The target is large ribosomal subunit protein uL13.

Target sequence: MKTTFFNNIDGTKRKWWVIDAQGKVLGRLATLVAKILMGKHKKEWTPSEDMGDYVIVINADKIVLTGEKWEKKIYRWHSGYLGGLKEYKAIDLYKKDPRKLIYLAVKGMLPKNKTRKRRLARLRIFRGPEHNHHAQKPQKLEIGEDYKI

Starting minibinder sequence: DNIRREEKEFDLEVFLDLVQDELGDLSEYEIEMIKEKFSELFDEGYDLEDILDILVEMIEEFRQ

Structure prediction before any mutation:
Amino acid sequence: MKTTFFNNIDGTKRKWWVIDAQGKVLGRLATLVAKILMGKHKKEWTPSEDMGDYVIVINADKIVLTGEKWEKKIYRWHSGYLGGLKEYKAIDLYKKDPRKLIYLAVKGMLPKNKTRKRRLARLRIFRGPEHNHHAQKPQKLEIGEDYKI
Amino acid sequence: DNIRREEKEFDLEVFLDLVQDELGDLSEYEIEMIKEKFSELFDEGYDLEDILDILVEMIEEFRQ
């Protein structure tokens, strides 16, 4: 059996963070989330180690896009087997699933390398104020107007 | 309940996207394999990173 299933992470000490998306600007929030998923929020960060943390995003349904972006921003992705490119205005994608807006924004800010899928698996997004990861004892991360950790 | 069910549904979409990123377009049969295995592992409480690795490996081995 290949050892890649655990990737040599045993008893990992990754932290879990909760971020409230209510009232947060999508692009700026996604940059911060991507930074945490990469581990760049840590002073000891080095590119040779996967130092990223888990991020729980709540209230995804209350995310903010500024200016005309609801009508002008276009989101594109492949939806598995069903034949290729999906393409939606931000407002139309929001109507289908606001969690997808955050997912795609963060995905686009992560380096396209072999670790991206693992980092995205550590991103947990919820529509409303509740999540189901309380056993992991996540820490609330308060985000001010400057979007700094 | 509703939160766990909604998480499962969204995570399936995400994991299909991520397996496709890794391995390219998936056949109808491969998508069904992923759906079935994902549901089993998710319901058993596997860590989601481990689920993703298992799904990728399963499709890689099927394709050999």

All structures here are predicted, and every effect on binding is computed from those models rather than measured.

The first variant makes two substitutions in the binder, E13D and D53L. E13, on helix 1, only grazes the target's K100, while D53, on helix 3, forms a salt bridge with the target's R118. The result is predicted to be a far poorer binder than the starting design, which remains our template, the best design so far. The variant cannot be placed on the target with confidence. Leucine cannot pair with an arginine's charge, which may be the trouble, but the shortening at position 13 could also contribute.

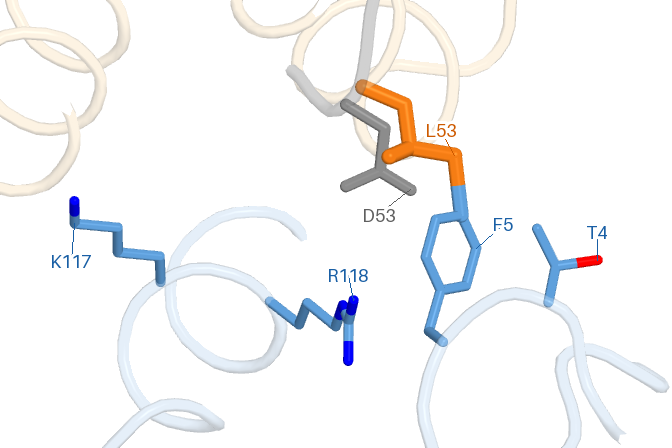
Binder substitution D53L, with the old side chain in gray, the new one in orange, and target residues T4, F5, K117 and R118 in blue. Throughout, dashed lines are the polar contacts of just the one model drawn; the text follows the consensus of the predictions, so the two can differ.

Next come V14Q and I54V. V14 rests against the target's Y103, and I54 has no consistent partner on the target. For this variant, predicted affinity falls sharply relative to the template, and no reliable binding mode emerges. A polar amide may be a poor replacement for a compact hydrophobic group beside the tyrosine ring, though trimming I54 might also disturb the binder's own packing.

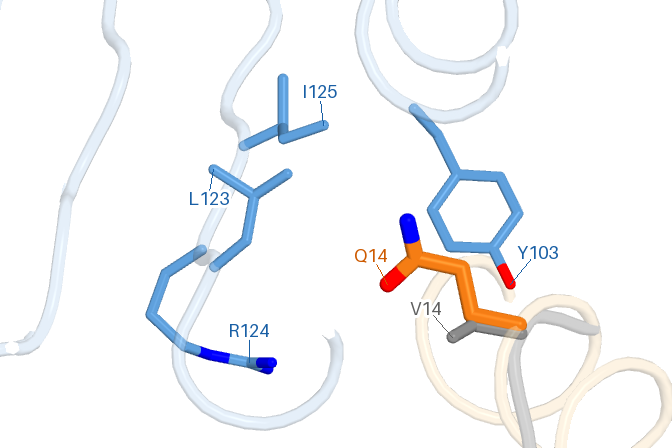
V14Q, with the variant laid onto the template's pose, near target residues Y103, L123, R124 and I125.

L18F and L52R replace two leucines that both lie against the target's K117, with L18 also reaching its L120. Together they greatly weaken modelled binding. The complex is too uncertain to read contacts from. Lysine offers a hydrocarbon stem that suits a leucine, so I suspect crowding by the phenylalanine, repulsion between arginine and lysine, or both.

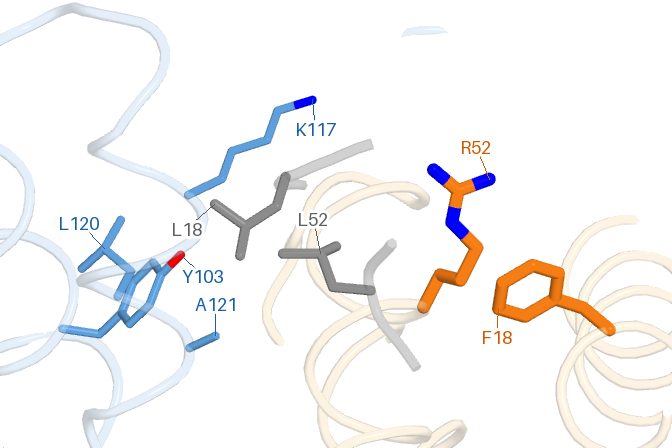
L52R and L18F beside target residues Y103, K117, L120 and A121.

D11W and E49Y exchange two acids for aromatics. D11 pairs with the target's R124, while E49 hydrogen-bonds to the target's Y54 and lies along its R122, forming a salt bridge. When you put both into the binder, predicted affinity falls, and the template stays. The model finds no convincing pose. Each substitution removes a charge pair and adds bulk, and their effects cannot be separated here.

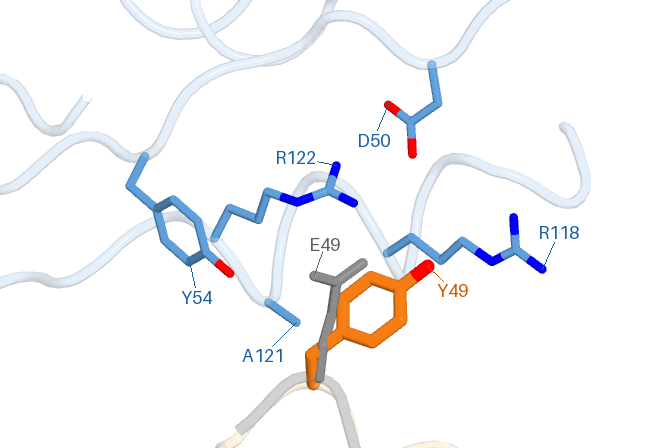
E49Y among target residues D50, Y54, R118, A121 and R122.

D21E adds a single methylene to an aspartate that bridges the target's K107 and R116. This variant's computed affinity decreases, and its placement becomes uncertain. Since the charge is the same, geometry is the likely cause: aspartate seems to hold its carboxylate at a suitable distance from both partners, and glutamate may overshoot.

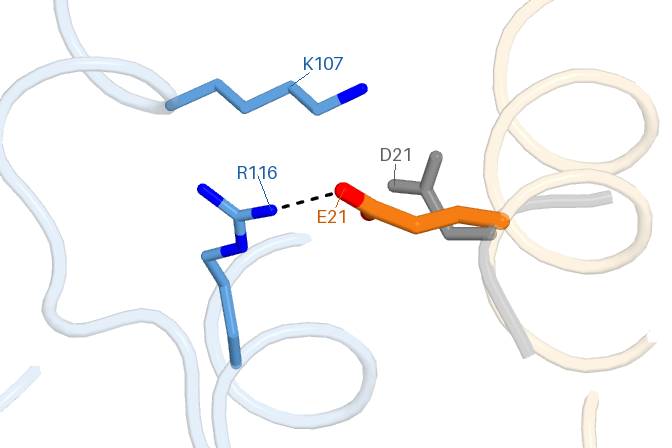
D21E with target residues K107 and R116.

The next variant combines D11N, at the aspartate paired with the target's R124, and D50E, at a binder position with no regular target contact. The predicted verdict is neutral for binding, so neither is kept. N11 has no lasting partner, and E50 just brushes the target's M1. Elsewhere, the binder's E7 also loses its salt bridge to R124, while its Q20 gains packing and a hydrogen bond with the target's H78. Either the charge at position 11 is worth little or the new contacts make up for it.

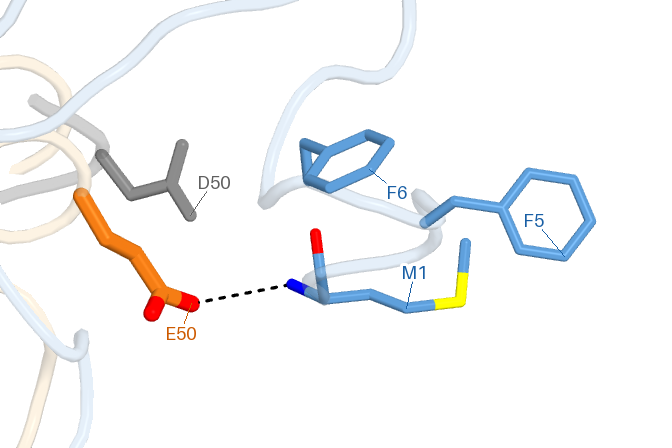
Binder substitution D50E near target residues M1, F5 and F6.

L48D puts an acid in place of a helix 3 leucine that leans on the target's R124. This is predicted to be a much poorer binder than the template, with no dependable pose. An acid next to an arginine sounds attractive, but arginine also has a nonpolar stem and a flat face to pack against. The leucine probably supplies cover that a short, charged side chain cannot.

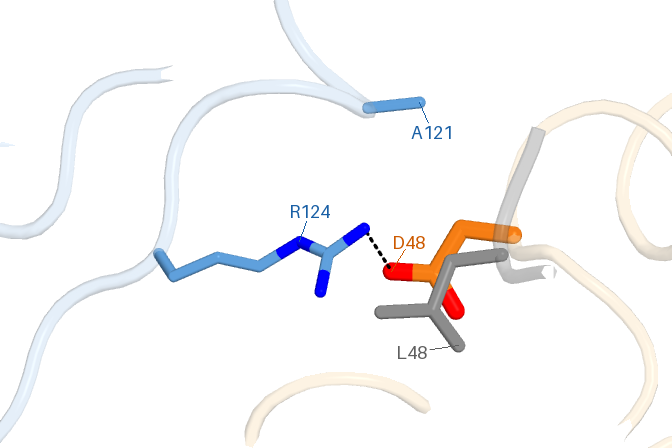
L48D beside target residues A121 and R124.

D17F replaces an aspartate that sits against the target's Y103, hydrogen-bonds to it, and forms a salt bridge with the target's K107. For this variant, expected affinity drops below the template's. The model no longer settles on a pose. Phenylalanine could in principle stack with tyrosine, but it can make neither the hydrogen bond nor the salt bridge, and those appear to matter more.

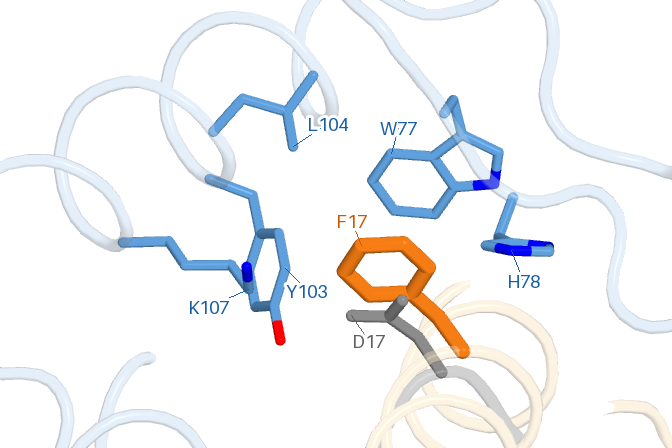
D17F among target residues W77, H78, Y103, L104 and K107.

D25E lengthens a loop residue with no persistent target contact, and L52V shortens the leucine resting on the target's K117. The pair strengthens predicted binding, and this variant becomes the template. V52 still meets K117, and E25 still lacks a regular partner. The differences lie along helix 1, where E13 and D17 now touch the target's W77, and Q20 moves its hydrogen bond from the backbone of the target's G80 to H78. The binder may have reseated a little, but I cannot assign that to either substitution.

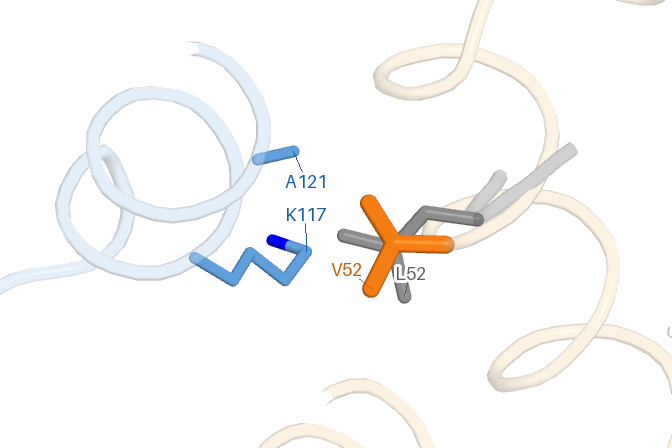
L52V next to target residues K117 and A121.

D11M gives a methionine to the position paired with the target's R124. When you put it into the binder, predicted affinity rises greatly, and it is carried forward. The salt bridge is gone, M11 only skims the target's A121 and L123, and the binder's Q20 loses its hydrogen bond to H78. These contacts do not explain so large a gain. Perhaps the site is partly shielded from water and prefers a flexible nonpolar chain, with asparagine still too polar and tryptophan possibly too bulky, though neither was tested alone.

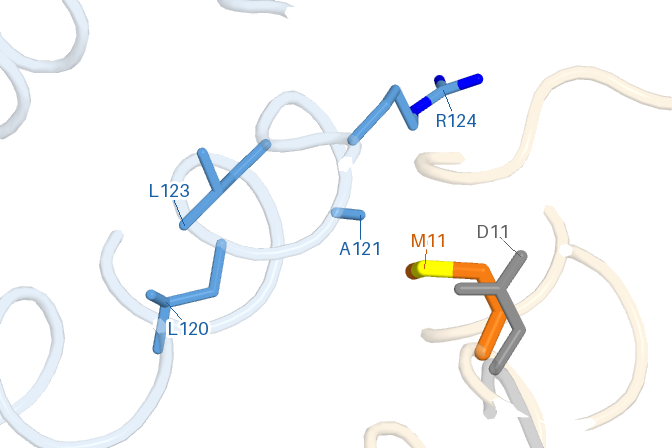
D11M with target residues L120, A121, L123 and R124.

E28D and L48Q follow. E28, on helix 2, makes no sustained contact with the target, and L48 lies against the target's R124. The variant's modelled affinity decreases steeply, and both are dropped. D28 remains unengaged and Q48 still meets R124, but nearby the binder's E49 loses its hydrogen bond to Y54 and its D53 stops packing against R118. Taken with L48D, this suggests that a hydrophobic residue at 48 helps seat helix 3, although E28D may share the blame.

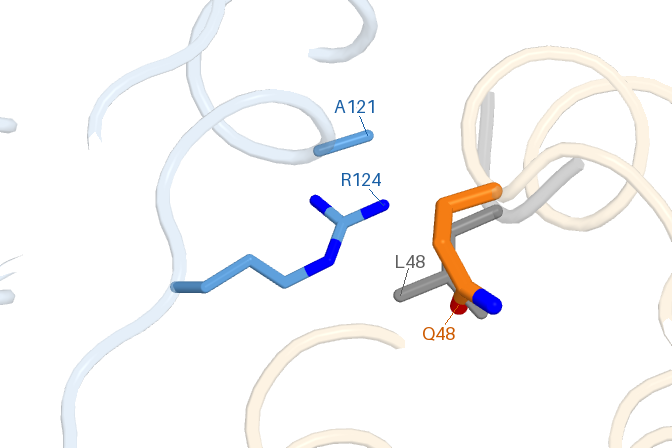
L48Q beside target residues A121 and R124.

The next substitutions are I3L and D53E. I3 nestles among the target's F126, E130, H131 and N132. In this template, D53 forms salt bridges with the target's K117 and R118 and also rests against R118. The computed verdict is stabilizing for binding, and both join the template. L3 and E53 keep the same partners, and the binder's E6 gains a salt bridge to the target's R127. E6 is about one helical turn from position 3, so the leucine's different branching may let that end of the helix settle better, but this variant cannot separate the two substitutions.

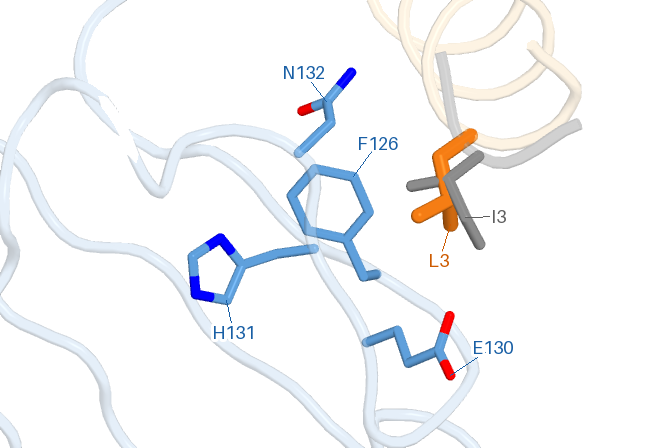
I3L among target residues F126, E130, H131 and N132.

V14L and L18Y enlarge neighbors on one face of helix 1, where V14 touches the target's Y103 and L18 its K117 and L120. The variant is predicted to bind far less well than the template. Both new side chains retain those partners. The binder's F10 even gains contact with the target's D97, as does E49 with Y54 and R124. However, the binder's E6 loses its backbone hydrogen bond to R99, E13 comes off W77, and D17 no longer packs against Y103. Extra bulk at one or both positions probably shifts helix 1 out of its seat.

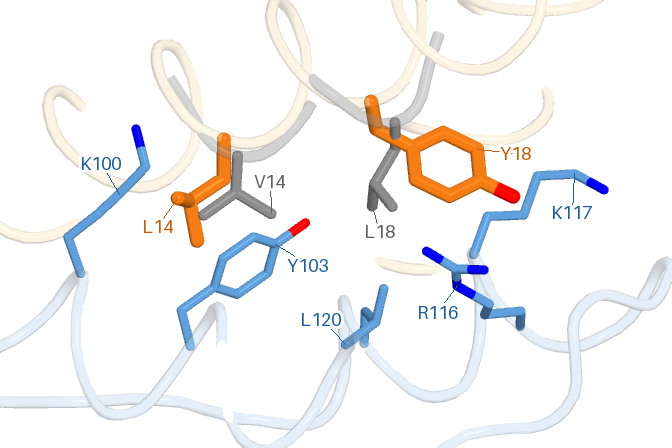
L18Y and V14L with target residues K100, Y103, R116, K117 and L120.

Q20N and E53D each remove a methylene. Q20 now lies against the target's H78 and hydrogen-bonds to the backbone of its S79, while E53 pairs with the target's K117 and R118. For this variant, predicted affinity stays about level, and the template stands. N20 both touches and hydrogen-bonds to H78, and D53 keeps the glutamate's contacts. The binder's E49 gives up salt bridges to R14 and R118 but gains packing with Y54, and its F10 picks up D97. The gains and losses may roughly cancel.

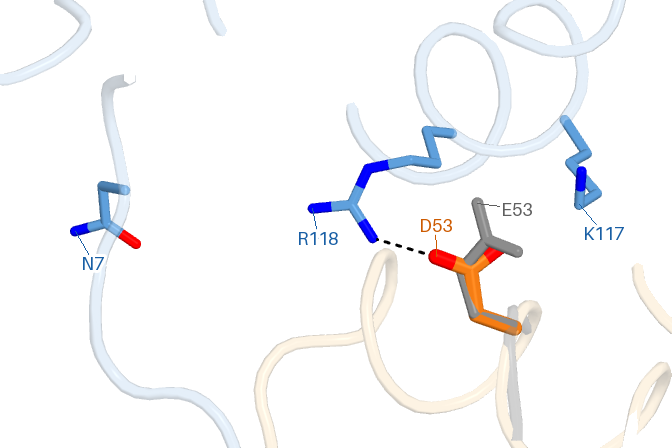
E53D near target residues N7, K117 and R118.

Q20N is then made alone, again replacing the glutamine that contacts the target's H78 and S79. It leaves modelled binding essentially unchanged and is not kept. N20 engages H78 as before, while the binder's D17 loses its hydrogen bond to that histidine's backbone. Either amide seems to serve. Since the outcome is similar with or without E53D, the acid's length at 53 probably matters little, which points indirectly to I3L as the source of the earlier gain.

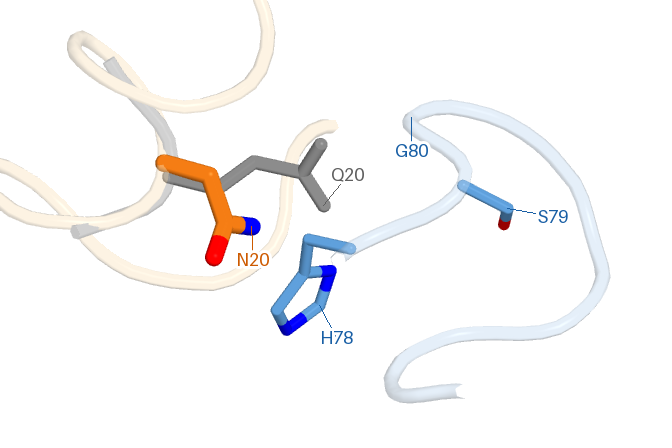
Q20N beside target residues H78, S79 and G80.

K35R changes a helix 2 lysine that has no stable contact with the target. With it in the binder, expected affinity holds, and the template is retained. R35 makes only glancing contact with the target's G80, and salt bridges from the binder's E13 to K100 and E49 to R14 disappear. Position 35 looks peripheral, and those charge pairs may contribute little.

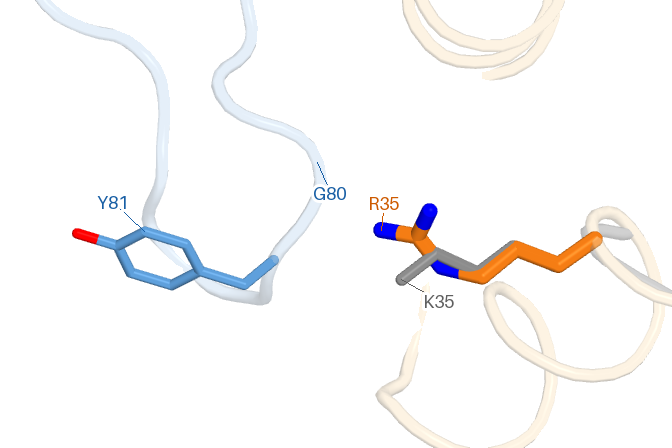
K35R near target residues G80 and Y81.

The best design overall carries I3L, D11M, D25E, L52V and D53E. It is predicted to bind far better than the starting design, and its interface is modelled with confidence.

Final sequence: DNLRREEKEFMLEVFLDLVQDELGELSEYEIEMIKEKFSELFDEGYDLEDIVEILVEMIEEFRQ

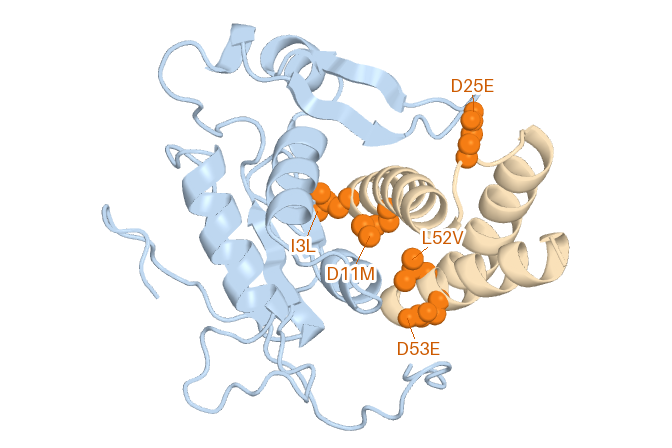
The whole final complex, with the target in pale blue, the binder in pale orange, and the side chains that differ from the start as orange spheres.

The predictions favor a binder that meets this basic surface with acids and closely fitted hydrophobic residues, mainly from helices 1 and 3. On helix 1, the preferred design has leucine at 3 against the target's F126, valine at 14 against Y103, and leucine at 18 against K117 and L120. Methionine at 11 is the clearest single gain, even though it gives up a salt bridge. On helix 3, the models favor leucine at 48 against the target's R124 and a modest aliphatic residue at 52 against K117.

Among the binder's polar positions, the predictions favor aspartate at 17 for the target's Y103 and K107, and aspartate specifically at 21 for K107 and R116. Either acid appears to suit 53, and either amide 20. The binder's E49 pairs with several target arginines and is best left acidic on this limited evidence, while its E6, E7 and F10 sit in the interface but were never varied. The things to avoid are polar residues at 48 and an aromatic at 17 and, judging from paired substitutions, extra bulk at 14 and 18, an amide at 14, a positive charge at 52, and loss of the acid at 53.